Side-chain replacements in a minibinder against RPABC2

The starting design was a 73-residue minibinder modelled with its strands and loops lying against the helices of RPABC2, a subunit shared by eukaryotic RNA polymerases I, II and III. All structures and binding outcomes here were predicted by computer, and none was measured.

Target sequence: MDDADYDNDDVGGDDFDDVDEDVDEDINQEEEADNIEIIAPGGAGGGGVPKSKRITTKYMTKYERARVLGTRALQIAMCAPIMVELDGETDPLQIAMKELKQKKIPIIIRRYLPDHSYEDWSIDELIMVDN

Starting binder: PFLLFNFKKHTVYVVKGDKFIRLTSPNIELTYENIVGEKYAEELKRLVEKAKKSKEPVIVFEVGGEEYAFLRA

The two are predicted to dock like this:
Amino acid sequence: MDDADYDNDDVGGDDFDDVDEDVDEDINQEEEADNIEIIAPGGAGGGGVPKSKRITTKYMTKYERARVLGTRALQIAMCAPIMVELDGETDPLQIAMKELKQKKIPIIIRRYLPDHSYEDWSIDELIMVDN
Amino acid sequence: PFLLFNFKKHTVYVVKGDKFIRLTSPNIELTYENIVGEKYAEELKRLVEKAKKSKEPVIVFEVGGEEYAFLRA
């Protein structure tokens, strides 16, 4: 009567101390670097988190700044209307930087949260870190 | 399109295959060596190729003492 105890389908018995909760924690580190999207003003439909319930920083991150400036410089190079008065500036990035300082860039920043919801921030709602 | 942004020099480049277009008037086509010099070209190439495979909208790295952002525009 000893042959019935040979079932060592250890599939469930010796569960690995290999864990996957580290994978979930990596997601929490991403708020400083990732999951932002550039939205045209007409595209912000209001499906995002209400302003009163926002949890992300009021400061524009360096990642957001780089993405906004790069995207806007490309638009300007493609002959988009310029939102500020120019005083000799011709370089698309230089123009974009002037627009950013005056908060005249017509772009919404979408910040995705880990639960797949998002916060939509206009440029004039953000505090700029001086460069 | 992908962009490369230099924070210190205030330059932006469109990534075009294995080359770059500097957004100026007029636009200028550049190689890795043109951007960072011969010494750092291979490093920039590796970082850009790695960044292309990432899903992150912005990746910041340093090459030759200067900070760059790789952007998904």
């Amino acid at each position: 009567m000893d042959d019935a105890d040979y079932d060592n389908d250890d599939v469930g018995g010796d569960d690995f101390d290999d864990v996957d909760e580290d994978v979930d924690e990596d997601i929490n580190q991403e708020e400083e670097a990732d999951n932002i999207e550039i939205i045209a003003p007409g595209g912000a439909g209001g499906g995002g988190v209400p302003k009163s319930k926002r949890i992300t920083t009021k400061y524009m991150t360096k990642y957001e700044r780089a993405r906004v400036l790069g995207t806007r410089a490309l638009q300007i190079a493609m002959c988009a209307p310029i939102m500020v008065e120019l005083d000799g500036e011709t370089d698309p990035l230089q123009i974009a930087m002037k627009e950013l300082k005056q908060k005249k860039i017509p772009i919404i920043i979408r910040r995705y949260l880990p639960d797949h919801s998002y916060e939509d921030w206009s440029i004039d709602e953000l505090i700029m870190v001086d460069n | 399109p992908f962009l490369l942004f230099n924070f210190k020099k205030h330059t932006v480049y469109v990534v075009k295959g294995d080359k770059f277009i500097r957004l100026t008037s007029p636009n200028i086509e550049l190689t890795y060596e043109n951007i960072v010099g011969e010494k750092y070209a291979e490093e920039l190439k590796r970082l850009v190729e790695k960044a292309k495979k990432s899903k992150e909208p912005v990746i910041v790295f340093e090459v030759g003492g200067e900070e760059y952002a790789f952007l998904r525009a």

Most of the interface followed the target helix that includes K62 through A77. Binder L3, F5, F7 and L71 covered its middle, around A66, L69 and G70. Binder V58 and V60 sat toward the Y63 end, and binder L23 toward the other. Off to one side, binder H10 and V12 met target M97 and L93. Each variant was made from the best design so far, called the reference, and compared with it.

The first variant carried L3→V, in the binder's first strand, where leucine rested on target G70. It looked like a worse binder than the reference in the prediction, with no reliable bound arrangement. Glycine leaves a hollow on a helix surface, and the shorter valine may have filled it less well in this design.

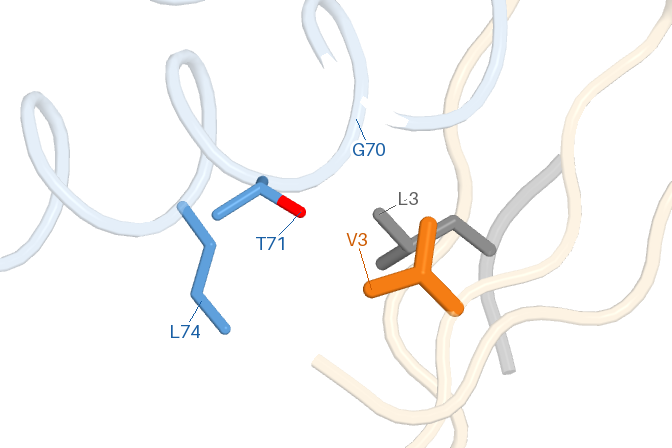
L3→V beside target G70, T71 and L74, with the old side chain gray, the new one orange and target residues blue. Each close-up shows one of several predicted models, with close polar atoms joined by dashes; the discussion ignores those that don't recur across predictions.

F7→L replaced a binder loop residue that lay against target A66. The predicted outcome for engagement of the target was a large loss. The new contacts could not be trusted, but since leucine is also hydrophobic, the size or flat face of the ring probably mattered.

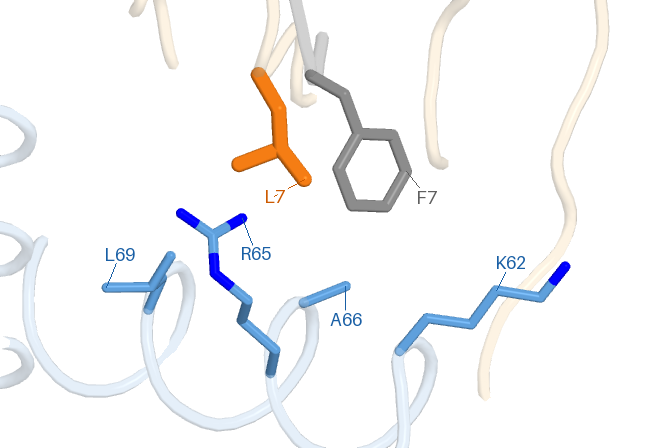
F7→L with target K62, R65, A66 and L69.

F7→A was paired with R72→D. The binder's phenylalanine had touched target A66, and its arginine, in the sixth strand, had a backbone hydrogen bond with target R67. The computed consequence for complex formation was a large loss, and the binder's placement was uncertain. Removing the ring or reversing the charge could each have hurt, and this pair did not separate them.

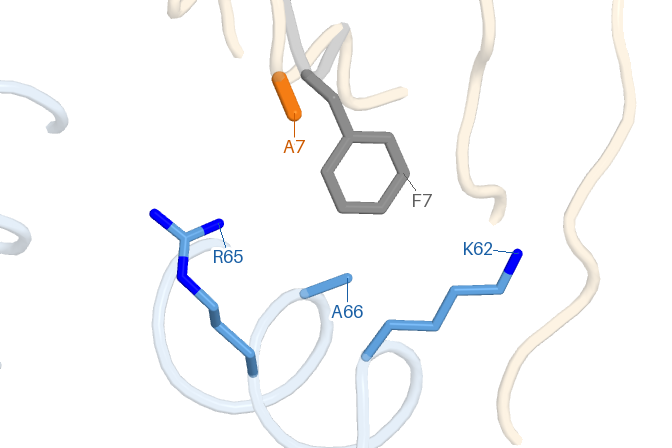
F7→A laid onto the earlier design's pose, near target K62, R65 and A66.

L3→F with V58→A enlarged the binder residue over target G70 and shrank a loop residue that touched target Y63 and R67. Predicted binding was far weaker than that of the reference, and no convincing complex emerged. The ring may have crowded the helix, or alanine may have left a gap, or both.

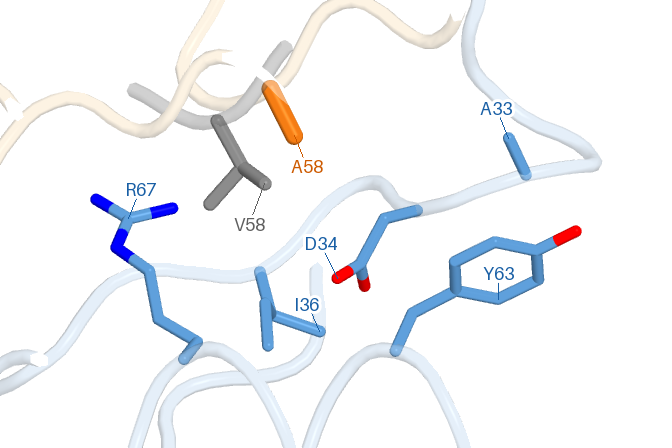
V58→A among target A33, D34, I36, Y63 and R67.

L3→A cut the leucine on target G70 back to a methyl group. This variant was predicted to be a much weaker binder than the reference, with no dependable pose. Alanine cost more than valine had, suggesting that the starting design relied on side-chain reach here.

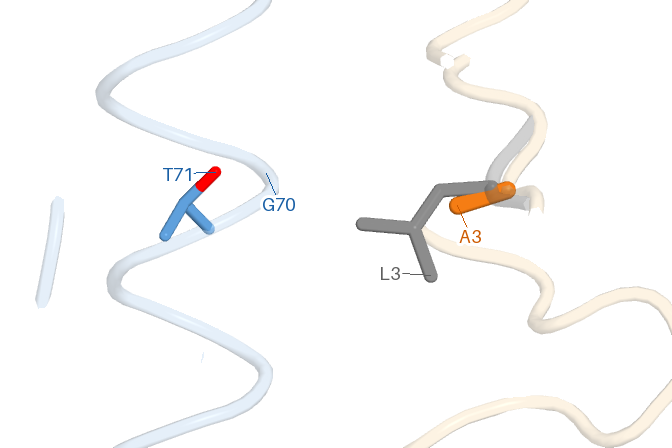
L3→A laid onto the earlier design's pose, opposite target G70 and T71.

H10→E put an acid in the binder's second strand, where histidine leaned on target M97. The modelled variant looked like a better binder than the reference. Glutamate kept the M97 contact and formed a salt bridge with target R65. The binder also shifted, bringing its P1 onto target L74, its F7 onto target K62 and its L23 onto target A73. Pairing a charge at the edge of the hydrophobic patch probably helped seat it. H10→E was carried forward.

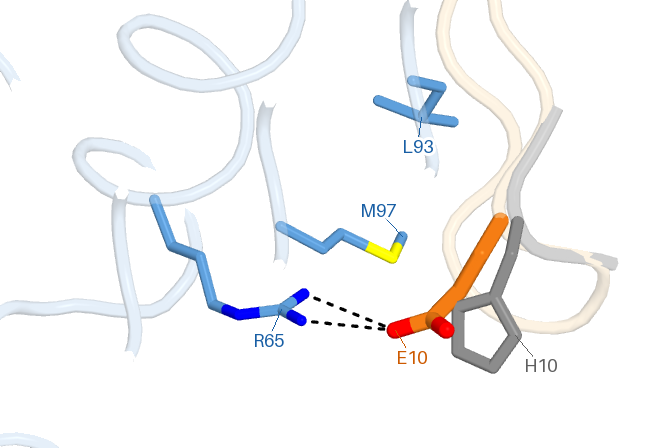
H10→E with target R65, L93 and M97, the old binder laid onto the new pose.

V60→F enlarged a residue in the binder's fifth strand that sat against target Y63. The outcome was a large loss of predicted engagement, leaving no trustworthy contacts to inspect. Aromatic rings can stack well, but the space beside this tyrosine may have been too tight for another ring.

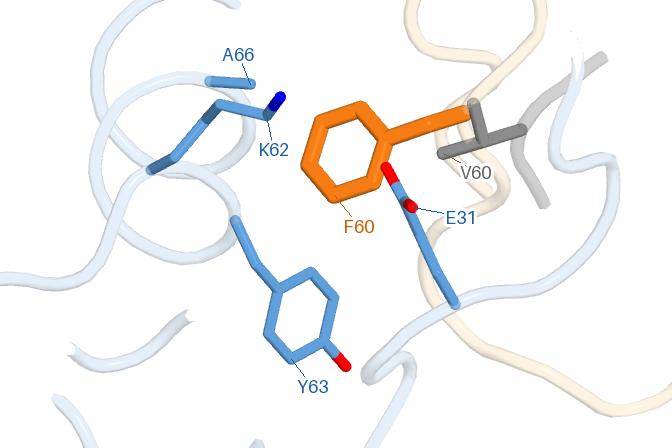
V60→F near target E31, K62, Y63 and A66.

F7→Y added a hydroxyl to the binder ring that now touched target K62, Y63 and A66. It made essentially no difference to computed complex formation. Tyrosine stayed on K62 and A66 and hydrogen bonded to the K62 backbone. It gave up Y63, which binder V58 picked up. Keeping the ring likely preserved what mattered, while the new bond may only have repaid the cost of taking the hydroxyl out of water. The reference kept phenylalanine.

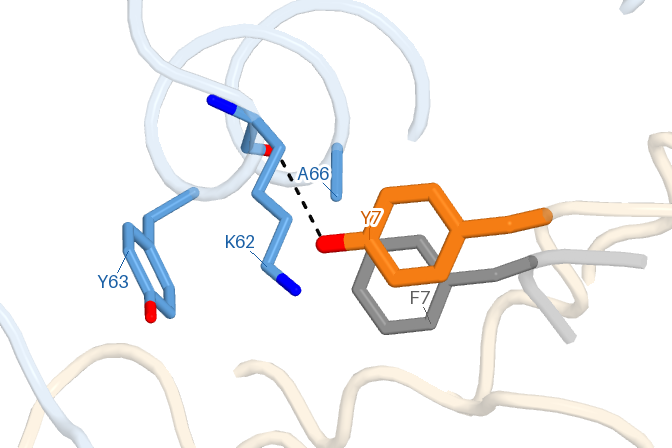
F7→Y against target K62, Y63 and A66.

K39→H came with R72→K. Binder K39, in the second helix, had no lasting contact with the target, whereas binder R72 had its backbone hydrogen bond with target R67. Binding was predicted to be far weaker than that of the reference, and the complex was poorly defined. The old contacts do not readily explain this, since lysine keeps both the backbone and the charge. Position 72 was the more obvious suspect, but it was never changed alone.

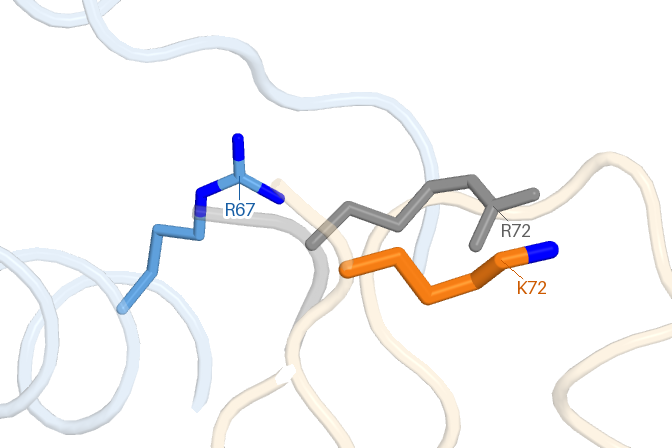
R72→K laid onto the earlier design's pose, beside target R67.

L3→V was next combined with T24→F. Binder L3 still lay on target G70, and binder T24, in a loop, only grazed target D91 and P92. This variant was a much weaker binder in the prediction and could not be placed with confidence. A bulky ring might fit poorly against that target loop, though its effect cannot be separated from the shortening at position 3.

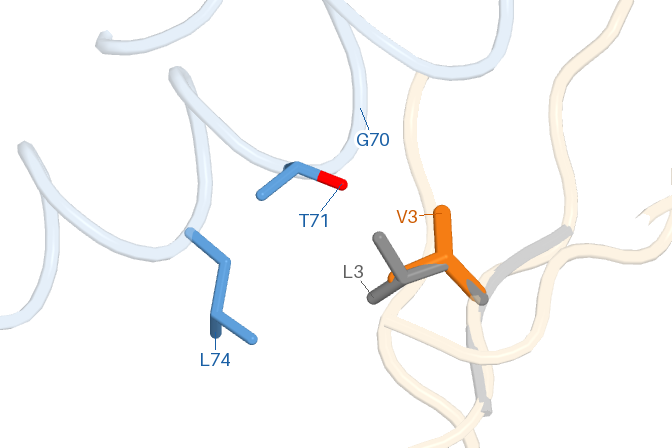
L3→V laid onto the earlier design's pose, with target G70, T71 and L74.

L23→I changed the shape of a binder loop residue resting on target A73 and L74. As modelled, it looked like a far worse binder than the reference, with no settled pose. Isoleucine matches leucine in size but branches closer to the backbone, so the fit to the helix or the conformation of the loop may have suffered.

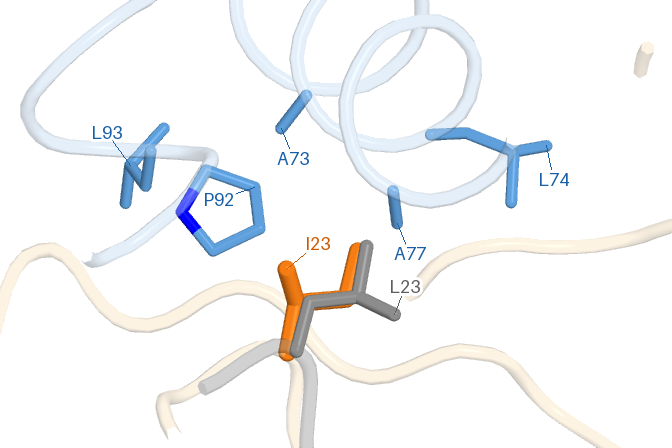
L23→I laid onto the earlier design's pose, among target A73, L74, A77, P92 and L93.

V58→M lengthened a binder loop residue that, in this reference, touched target I36 and R67. The predicted outcome for engagement was an improvement. Methionine reached target A33 and Y63 while keeping R67. As the pose moved, binder S25 gained a hydrogen bond to the backbone of target T90, while binder L23 left target A73 and binder P57 left target D34. A long, flexible side chain probably spanned the space between these parts of the target better than valine did. V58→M joined H10→E in the reference.

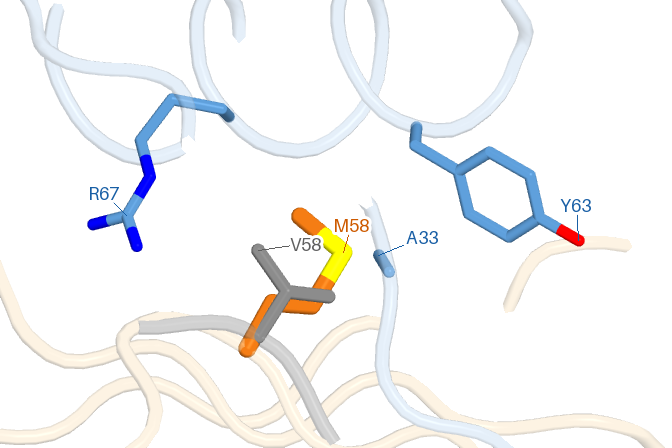
V58→M with target A33, Y63 and R67, the old binder laid onto the new pose.

K52→L removed a charge from the binder's second helix, at a position with no consistent target contact. Computed complex formation was about the same. Leucine found no steady partner either, which likely explains the result. The pose did move, restoring binder L23 to target A73 and dropping the bond from binder S25 to target T90. The replacement was not kept.

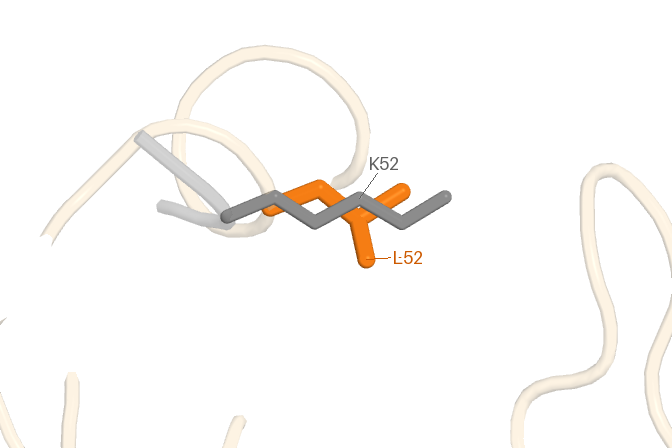
K52→L, with no target residue near enough to draw.

L3→V was then made alone in the current reference, where leucine again rested on target G70. Predicted binding was on par with that of the reference. Valine only brushed G70, but the binder shifted so that its V12 lay on that glycine and its L23 on target A73, while its E56 came near the like-charged target D34. The same replacement had hurt the starting design, so E10 and M58 together may have made the interface less dependent on this leucine, with V12 covering for it. The reference kept L3.

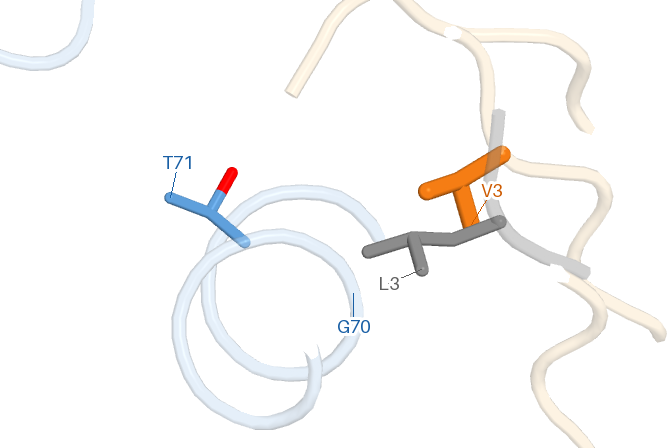
L3→V facing target G70 and T71.

E56→R and L71→F were made together. Binder E56, in a loop, lay against target E32, acid beside acid, and binder L71, in the sixth strand, touched target R67. The variant was predicted to be a stronger binder than the reference. In the shifted pose, arginine lay against target Q29, phenylalanine covered target A66 as well as R67, and binder P57 regained target D34. Arginine formed no salt bridge but may have relieved repulsion from this acidic stretch, and the ring may have covered the helix more fully. Neither was tested alone, and both were carried forward.

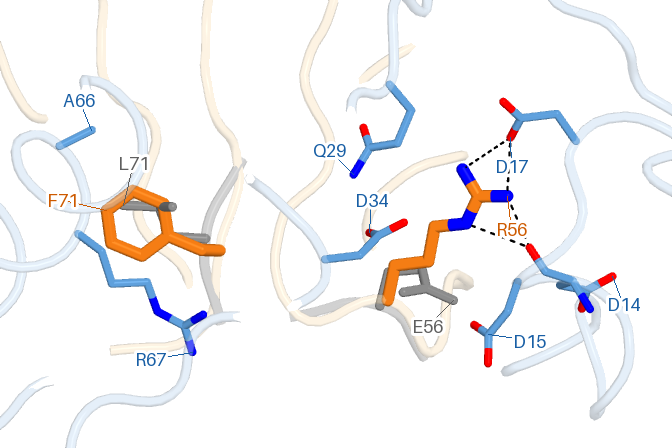
E56→R and L71→F with target D14, D15, D17, Q29, D34, A66 and R67, the old binder laid onto the new pose.

F7→Y was repeated in this background, where the binder's phenylalanine touched target K62, Y63 and A66. It looked like neither a better nor a worse binder in the prediction. Tyrosine again lay on K62 and A66 and bonded to the K62 backbone, while the backbone hydrogen bond between binder R72 and target R67 disappeared. The two rings seemed interchangeable here, and the reference stood.

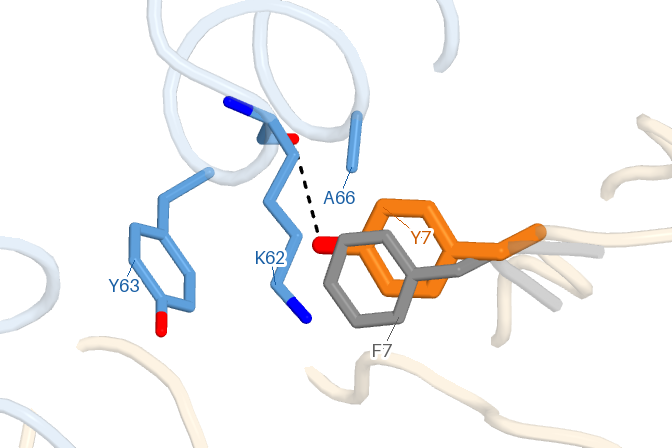
F7→Y alongside target K62, Y63 and A66.

R46→P was combined with I59→V. Binder R46, in the second helix, formed salt bridges with target D24 and D26, and binder I59, in the fifth strand, made glancing contact with target I27 and Q29. Predicted engagement was essentially unchanged. The pose shifted, and neither new residue held a steady target contact. Losing salt bridges and putting proline in a helix would usually be costly, so the contacts do not explain this well. Perhaps those bridges to a target loop contributed little. Neither replacement was kept.

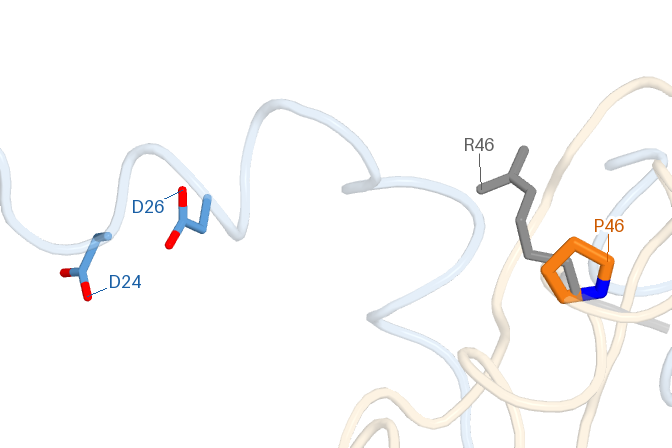
R46→P near target D24 and D26.

The best design overall carried H10→E, E56→R, V58→M and L71→F. It was predicted to bind far better than the start, with a confidently modelled interface. Beyond the helix contacts, binder V60 and E62 made backbone-to-backbone hydrogen bonds with target N28 and D26, laying the target's acidic loop along the fifth strand.

Final binder: PFLLFNFKKETVYVVKGDKFIRLTSPNIELTYENIVGEKYAEELKRLVEKAKKSKRPMIVFEVGGEEYAFFRA

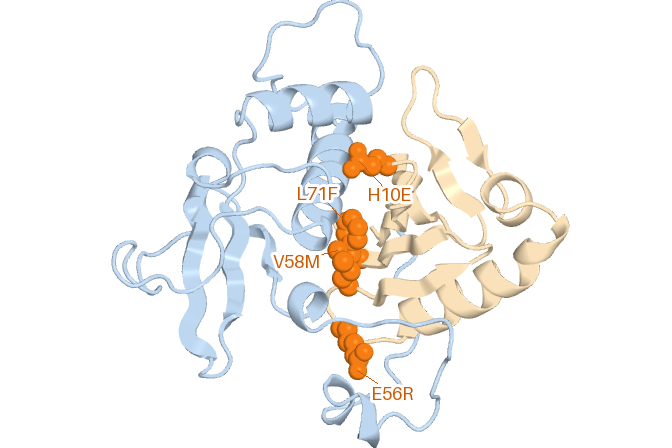
The whole final complex, with the target pale blue, the binder pale orange and the side chains that differ from the start as orange spheres.

Against this target, the predictions favor a closely fitted hydrophobic face over the K62 to A77 helix. On the binder, that means an aromatic ring at position 7, leucine at 23, a long, flexible methionine at 58 and a compact valine at 60. Leucine is the safest choice at 3, although valine was tolerated once E10 and M58 were both present. At the rim they favor glutamate at 10, facing target R65, and they favor arginine at 56 and phenylalanine at 71 as a pair.

They argue against losing the ring at binder position 7, or using alanine at 3, isoleucine at 23 or phenylalanine at 60. Binder R72 is best left alone, though that evidence came only from paired replacements. The changes tried at 46, 52 and 59 mattered little, so the predictions put fit against the helix and compatible charges beside it ahead of salt bridges to the outlying loop.